The target is the D-isomer specific 2-hydroxyacid dehydrogenase, NAD binding domain protein, from Corynebacterium.

Target sequence: MGGGRKRHTQVAATCPGEAIPPRSQAETTPPDIQTIGIVGVGKLGSALGQVAAAAGFKILATSRPGPMREAIISTVLPTTTVVDYEELASLADVVIFAVPNTEVANFDLSKVRGTIIDATNPWEATGTNSAESVTTADLAKRSPGAHIAKTLNHVSYEELISDYRTPEEIAEGAPRRAIAVMSTDPAALEAARATVEAFGFEPVPVDVSVGKRFRPDGDLFGACLSADQMRQAVEE

Starting nanobody, numbered sequentially along the chain: QVQLQESGGGLVQAGGSLRLSCAASGNINWIRTMGWYRQAPGKEREFVAGINILKIRYADSVKGRFTISRDNAKNTVYLQMNSLKPEDTAVYYCAAVLGYGQLWYWGQGTQVTVSS

The predicted pose of the binder on its target:
Amino acid sequence: MGGGRKRHTQVAATCPGEAIPPRSQAETTPPDIQTIGIVGVGKLGSALGQVAAAAGFKILATSRPGPMREAIISTVLPTTTVVDYEELASLADVVIFAVPNTEVANFDLSKVRGTIIDATNPWEATGTNSAESVTTADLAKRSPGAHIAKTLNHVSYEELISDYRTPEEIAEGAPRRAIAVMSTDPAALEAARATVEAFGFEPVPVDVSVGKRFRPDGDLFGACLSADQMRQAVEE
Amino acid sequence: QVQLQESGGGLVQAGGSLRLSCAASGNINWIRTMGWYRQAPGKEREFVAGINILKIRYADSVKGRFTISRDNAKNTVYLQMNSLKPEDTAVYYCAAVLGYGQLWYWGQGTQVTVSS
Repeated sequence: MGGGRKRHTQVAATCPGEAIPPRSQAETTPPDIQTIGIVGVGKLGSALGQVAAAAGFKILATSRPGPMREAIISTVLPTTTVVDYEELASLADVVIFAVPNTEVANFDLSKVRGTIIDATNPWEATGTNSAESVTTADLAKRSPGAHIAKTLNHVSYEELISDYRTPEEIAEGAPRRAIAVMSTDPAALEAARATVEAFGFEPVPVDVSVGKRFRPDGDLFGACLSADQMRQAVEE
Repeated sequence: QVQLQESGGGLVQAGGSLRLSCAASGNINWIRTMGWYRQAPGKEREFVAGINILKIRYADSVKGRFTISRDNAKNTVYLQMNSLKPEDTAVYYCAAVLGYGQLWYWGQGTQVTVSS
């Protein structure tokens, strides 16, 4: 992890003379991902914004225009900056879509400078509603220059908050819940992996061919697994 | 870079109280969590308490006696230590974690001595 071209860096604070068992190395370059944009501030988007803020990211948020938009977003995500979609898309390093699945196609994905995370779910199980849902592959096809990954859609918003692990918990060996990450775009896959890791979960890259298993009607949707359990499960 | 300044240590009788403070300055935009660790003579540094916007955590040995809190405006964390015991004697270090949790900053430490 860590960025860049050059040497990394140093503890800013003085340590005592005894060895320091945890990490004492200072960072020499900023992380590649610093700003996360959240599109949609329903229950999932609000939870993702809270986890992202706890992870130290700068958060931009937007939703459909309305008379109370800024007030609502400021209430549920008080540490975020409320902006228009186009400003969010140009500034964020990662843009997470947490709107209803059928609404993602209404956004011009070509405006997104960074990586797109599709966290949406096609809740319709059958019939004509199923035909109107949009897959991540459909989004990539519609926006060929976009860098898109699928992740963060298969854990409930309550469990994102309850299962988040802090850096000291991780340093003490607390197990992390696995979250599947999927993309055929290597840059998007790495950005999604880094984001999930920063959120205090263990990212597990899985082949896009198993994506249906992580949708609402799939057998792995909502499953609370370790990374090893998830790797084994996707092979079955 | 981040600088951490502890204050509030000292000598106190068993059963007494102390309040430690840690002020963070510098490039503080990326701090995700702050906390307290301690190191007694001849022992490894151990976790005491940690705080971020979602969670507060305590080591089992201090639960119910110590309280961590944060002043949102000042990037300052506090450790209220009540019902102090001689085994709480240690150097207390403030820690701040930035980025993806890869980068830890430490204060210089403040001595807490609990006499019987």

Every structure and outcome here comes from comparing computed predictions, and none is measured.

## Step 1

Problem: Is the Ile31Gly/Val97Ile variant predicted to bind worse than the starting nanobody?

Solution: No, far better, and it becomes the parent sequence. In CDR3, Ile97 keeps valine's contact with target Pro167 and adds Ala55. In CDR1, position 31 only grazes the target before and after. The pose shifts: binder Trp30 leaves target Gln34 and gains Pro78 and Thr79, while binder Asn29 hydrogen-bonds to the target's Phe57 backbone. Neither substitution can be credited alone.

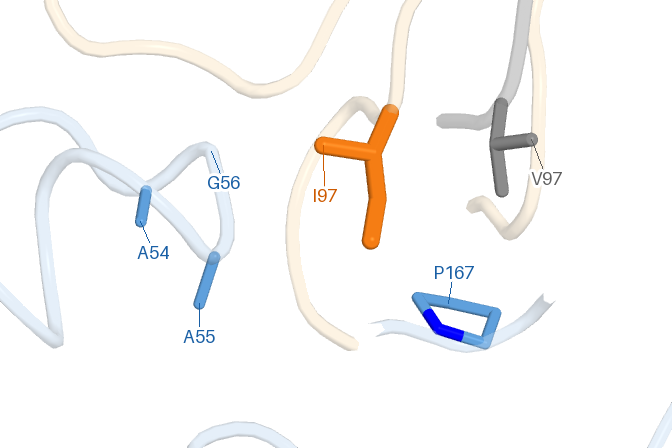
Val97Ile, old side chain gray and new orange, with target Ala54, Ala55 and Pro167 in blue. The close-ups each come from a single predicted structure, whose polar contacts are dashed; only those that persist from model to model count as bonds in the text.

## Step 2

Problem: Suppose Arg57Pro/Leu98Ala is introduced. Is a poorer binder expected?

Solution: Yes, a much poorer one, with no reliable placement on the target. In the parent sequence, Leu98 makes little contact, but Arg57 forms salt bridges with target Glu168, Glu169 and Glu172. Losing that charge pairing is a likely cause.

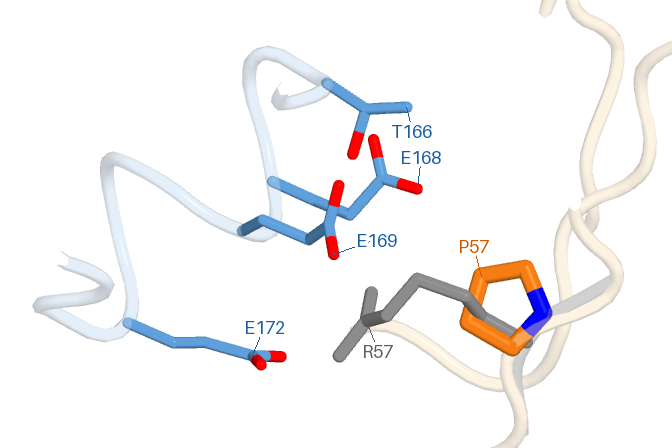
Arg57Pro, overlaid on the parent pose, with target Glu168, Glu169 and Glu172.

## Step 3

Problem: Is Asn29Tyr/Arg57Asn predicted to be beneficial, detrimental or neutral?

Solution: Strongly detrimental, and the pose becomes uncertain. Asparagine cannot replace arginine's salt bridges to the target glutamates, and bulky tyrosine may disrupt the hydrogen bond from binder position 29 to target Phe57.

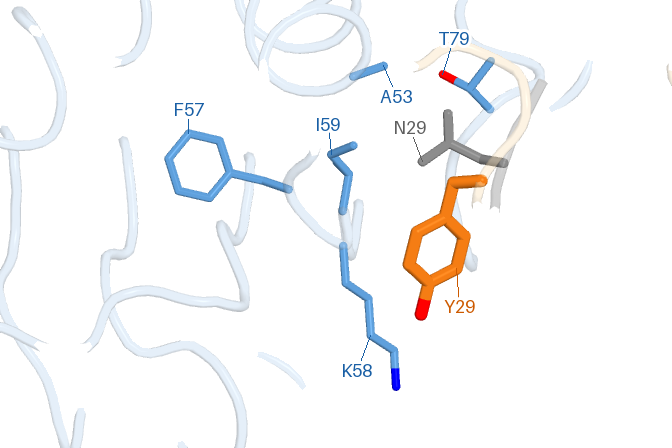
Asn29Tyr, overlaid on the parent pose, with target Ala53, Phe57 and Thr79.

## Step 4

Problem: Is Asn27Ala/Tyr100Lys predicted to bind worse than the parent sequence?

Solution: Yes, it is worse. Binder position 27 has no lasting contact either way. Lys100 retains tyrosine's contacts with target Pro31 and Phe57 but trades Ala194 and Ala198 for Ile33. This nonpolar patch probably suits a ring better than a charged chain.

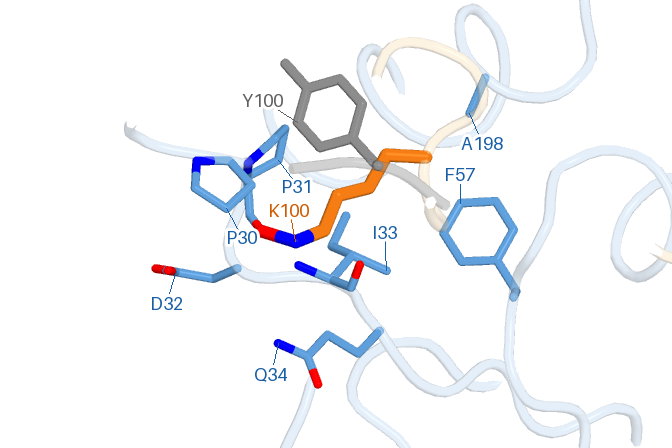
Tyr100Lys with target Pro31, Ile33, Phe57 and Ala198.

## Step 5

Problem: Suppose Leu98Trp is present. Does the modelled binder become poorer?

Solution: No, it becomes better, and this is the new parent sequence. Leucine only brushes target Ala55 and Gly56, whereas tryptophan lies against Pro31, Gln34, Gly56 and Phe57, apparently covering surface that leucine cannot reach. The pose shifts, adding hydrogen bonds from binder Arg32 and Asn52 to target Ala53 and Tyr164, respectively.

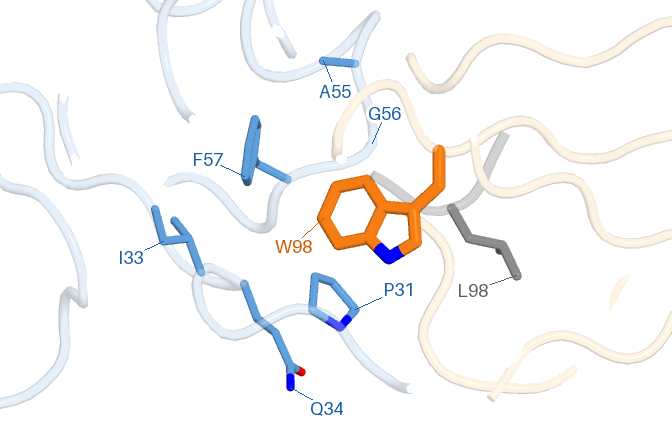
Leu98Trp, with the old binder overlaid on the new pose, beside target Pro31, Gln34, Gly56 and Phe57.

## Step 6

Problem: Which prediction fits Thr33Ser: beneficial, detrimental or neutral?

Solution: Neutral, so the parent sequence keeps Thr33. Both residues hydrogen-bond to the backbone of target Ala54 and rest against Pro167. Serine retains the hydroxyl, and threonine's methyl seems to add little.

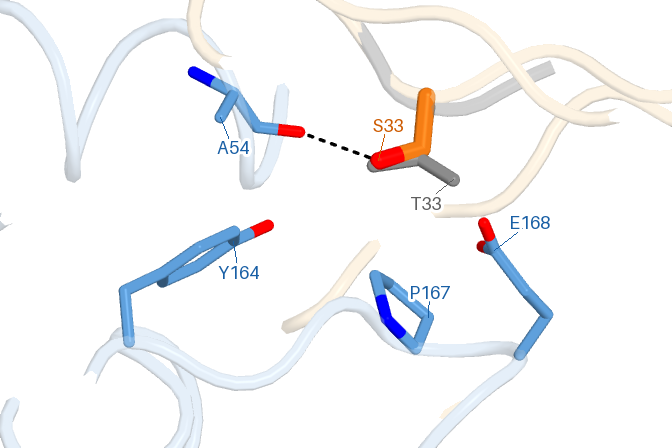
Thr33Ser with target Ala54 and Pro167.

## Step 7

Problem: Is Trp30Phe/Trp98Leu expected to bind worse than the parent sequence?

Solution: Yes, far worse. Phe30 preserves the contacts with target Pro78 and Thr79, but Leu98 gives up tryptophan's broad packing and again just skims target Ala55 and Gly56. Step 5 suggests this reversal is costly, though the smaller ring at position 30 may contribute.

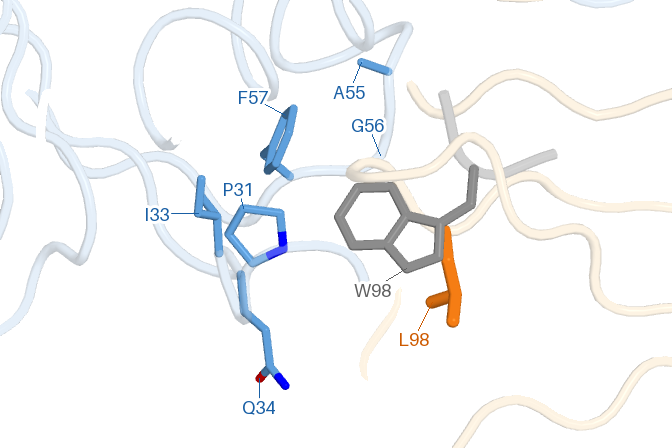
Trp98Leu with target Pro31, Ala55, Gly56 and Phe57.

## Step 8

Problem: Suppose the binder carries Leu54Ile/Trp104Tyr. Is it predicted to be poorer?

Solution: No, better, and both substitutions enter the parent sequence. Like leucine, Ile54 sits against target Gln50, Val51, Ile161 and Tyr164. Position 104 exchanges target Glu168 for Gln25, and binder Tyr100 gains packing and a hydrogen bond with target Arg23. These CDR3 contacts may explain the gain, but neither substitution is tested alone.

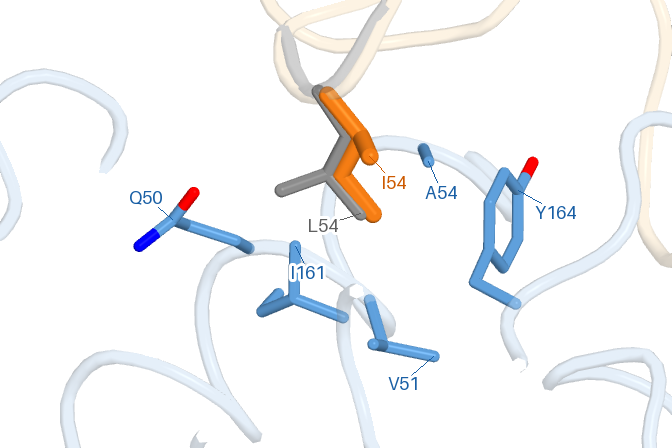
Leu54Ile with target Gln50, Val51, Ile161 and Tyr164.

## Step 9

Problem: Is the computed effect of Ile54Glu beneficial, detrimental or neutral?

Solution: Strongly detrimental, leaving no dependable pose. Isoleucine occupies a largely hydrophobic site formed by target Val51, Ile161 and Tyr164, where burying a carboxylate is probably costly.

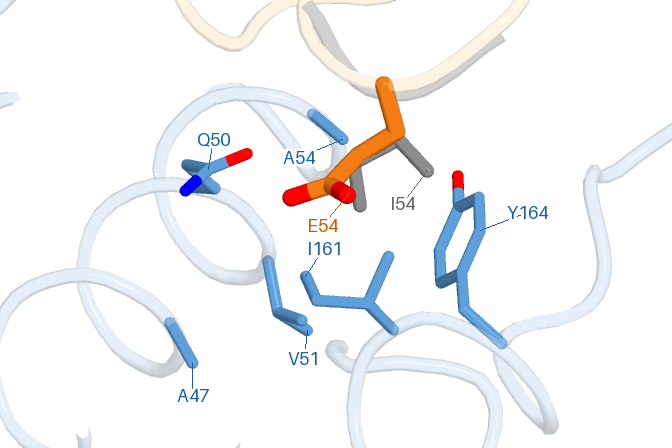
Ile54Glu, overlaid on the parent pose, with target Val51, Ile161 and Tyr164.

## Step 10

Problem: Is predicted binding worse with Gly31Arg/Ile54Pro?

Solution: Yes, far worse, and the binder cannot be placed with confidence. Arginine may crowd target Ala53, Ala54 and Thr79, which glycine only grazes. Proline removes isoleucine's branched side chain from the hydrophobic site and may distort CDR2.

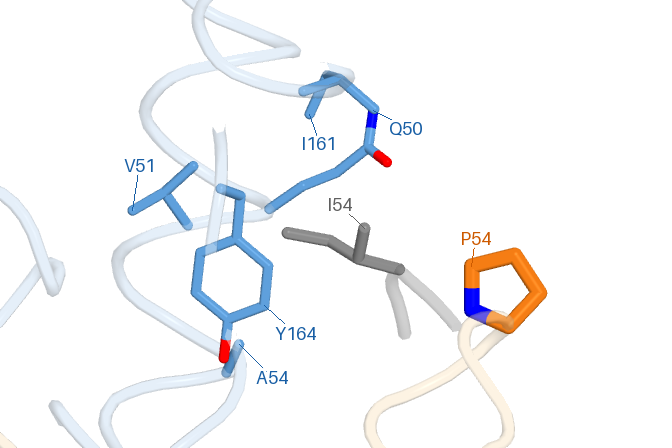
Ile54Pro, overlaid on the parent pose, with target Val51, Ile161 and Tyr164.

## Step 11

Problem: Suppose Gly99Asn/Tyr100Pro is introduced. Is a poorer binder expected?

Solution: Yes, a much poorer one. Asn99 touches target Pro31 but loses glycine's backbone hydrogen bond to Ala55. Tyr100 hydrogen-bonds to target Arg23 and Glu197 and also lies against Ile170 and Arg176, whereas proline meets only Pro31 and Phe57. Either loss could matter.

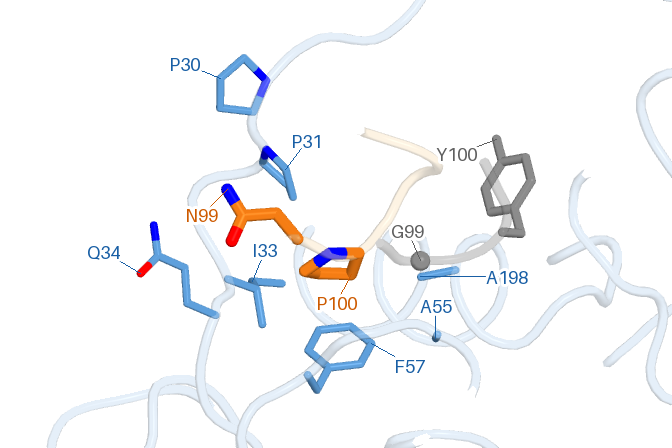
Gly99Asn/Tyr100Pro, with the old binder overlaid on the new pose, beside target Pro31, Ala55 and Phe57.

## Step 12

Problem: Which prediction fits Tyr100Arg: beneficial, detrimental or neutral?

Solution: Strongly detrimental. Arginine loses tyrosine's hydrogen bonds and merely brushes target Pro31, Ala55 and Ala198. The pose shifts, and binder Trp98 loses target Gly56 and Phe57. Together with the lysine and proline variants, this suggests that the site favors tyrosine's ring and hydroxyl.

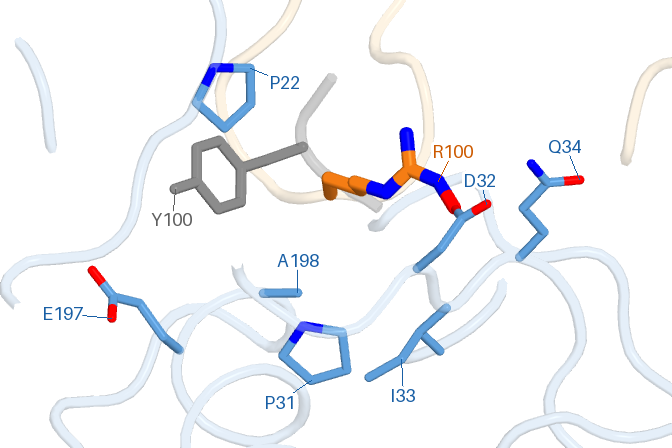
Tyr100Arg with target Pro31, Glu197 and Ala198.

## Step 13

Problem: Is Asn29Tyr/Ile53Pro predicted to bind worse than the parent sequence?

Solution: Yes, far worse, with no trustworthy pose. In the parent sequence, Asn29 hydrogen-bonds to the target's Phe57 backbone, and Ile53 rests against target Gln50. Tyrosine may not fit and proline may bend CDR2, but their effects cannot be separated.

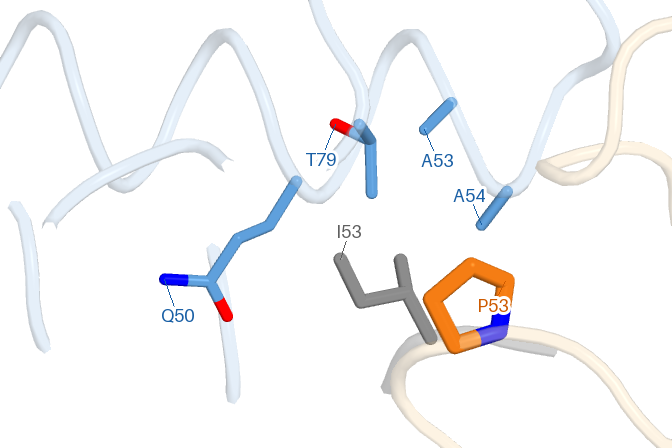
Ile53Pro with target Gln50, Ala53 and Ala54.

## Step 14

Problem: Suppose Arg57His/Tyr104Asp is present. Does the modelled binder become poorer?

Solution: Yes, much poorer, and it adopts a different pose. His57 lies against target Pro78, with arginine's salt bridges gone, while Asp104 loses tyrosine's contact with target Gln25. Removing positive charge and adding negative charge probably both disfavor the acidic patch.

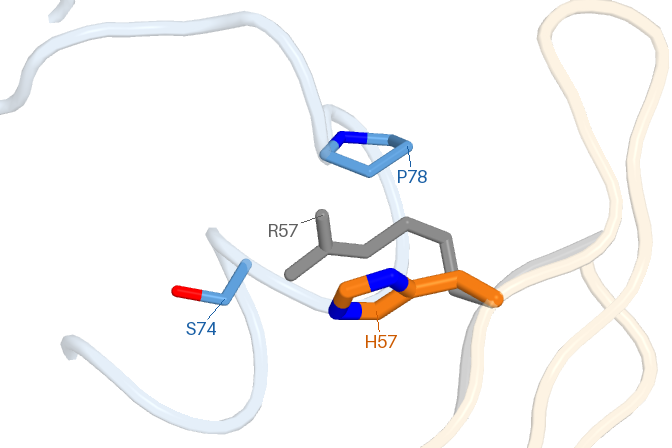
Arg57His, with the old binder overlaid on the new pose, beside target Ser74 and Pro78.

## What the target favors

The best design comes from step 8, carries Ile31Gly/Leu54Ile/Val97Ile/Leu98Trp/Trp104Tyr, and is predicted to bind far better than the starting nanobody.

Final sequence: QVQLQESGGGLVQAGGSLRLSCAASGNINWGRTMGWYRQAPGKEREFVAGINIIKIRYADSVKGRFTISRDNAKNTVYLQMNSLKPEDTAVYYCAAIWGYGQLYYWGQGTQVTVSS

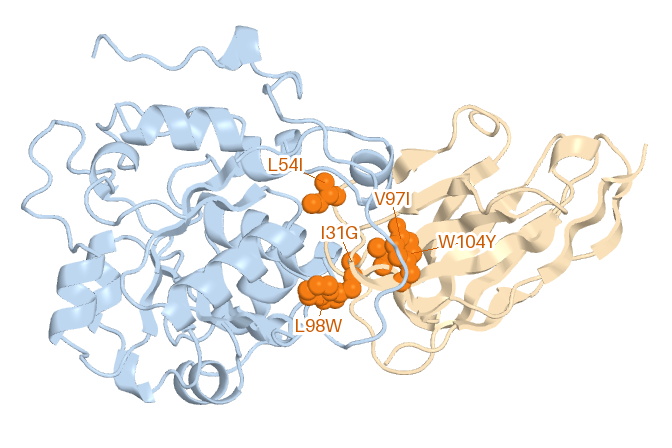
The final complex, target pale blue and binder pale orange, with side chains that differ from the start as orange spheres.

In CDR2, the predictions favor a branched hydrophobic residue at position 54 against target Val51, Ile161 and Tyr164, and arginine at 57 facing target Glu168, Glu169 and Glu172. In CDR3, they favor aromatic rings: Trp98 over target Pro31 and Phe57, and Tyr100 hydrogen-bonded to target Arg23 and Glu197. Binder Asn29, Gly99 and either threonine or serine at 33 supply hydrogen bonds to the target backbone. Binder Gly31, Ile97 and Tyr104, like the choice of isoleucine over leucine at 54, are supported only as members of pairs.

The predictions disfavor glutamate at binder position 54, leucine at 98 and positive charge at 100. Paired substitutions also caution against losing Arg57, adding bulk at 29 or 31, and placing proline in the contacting loops.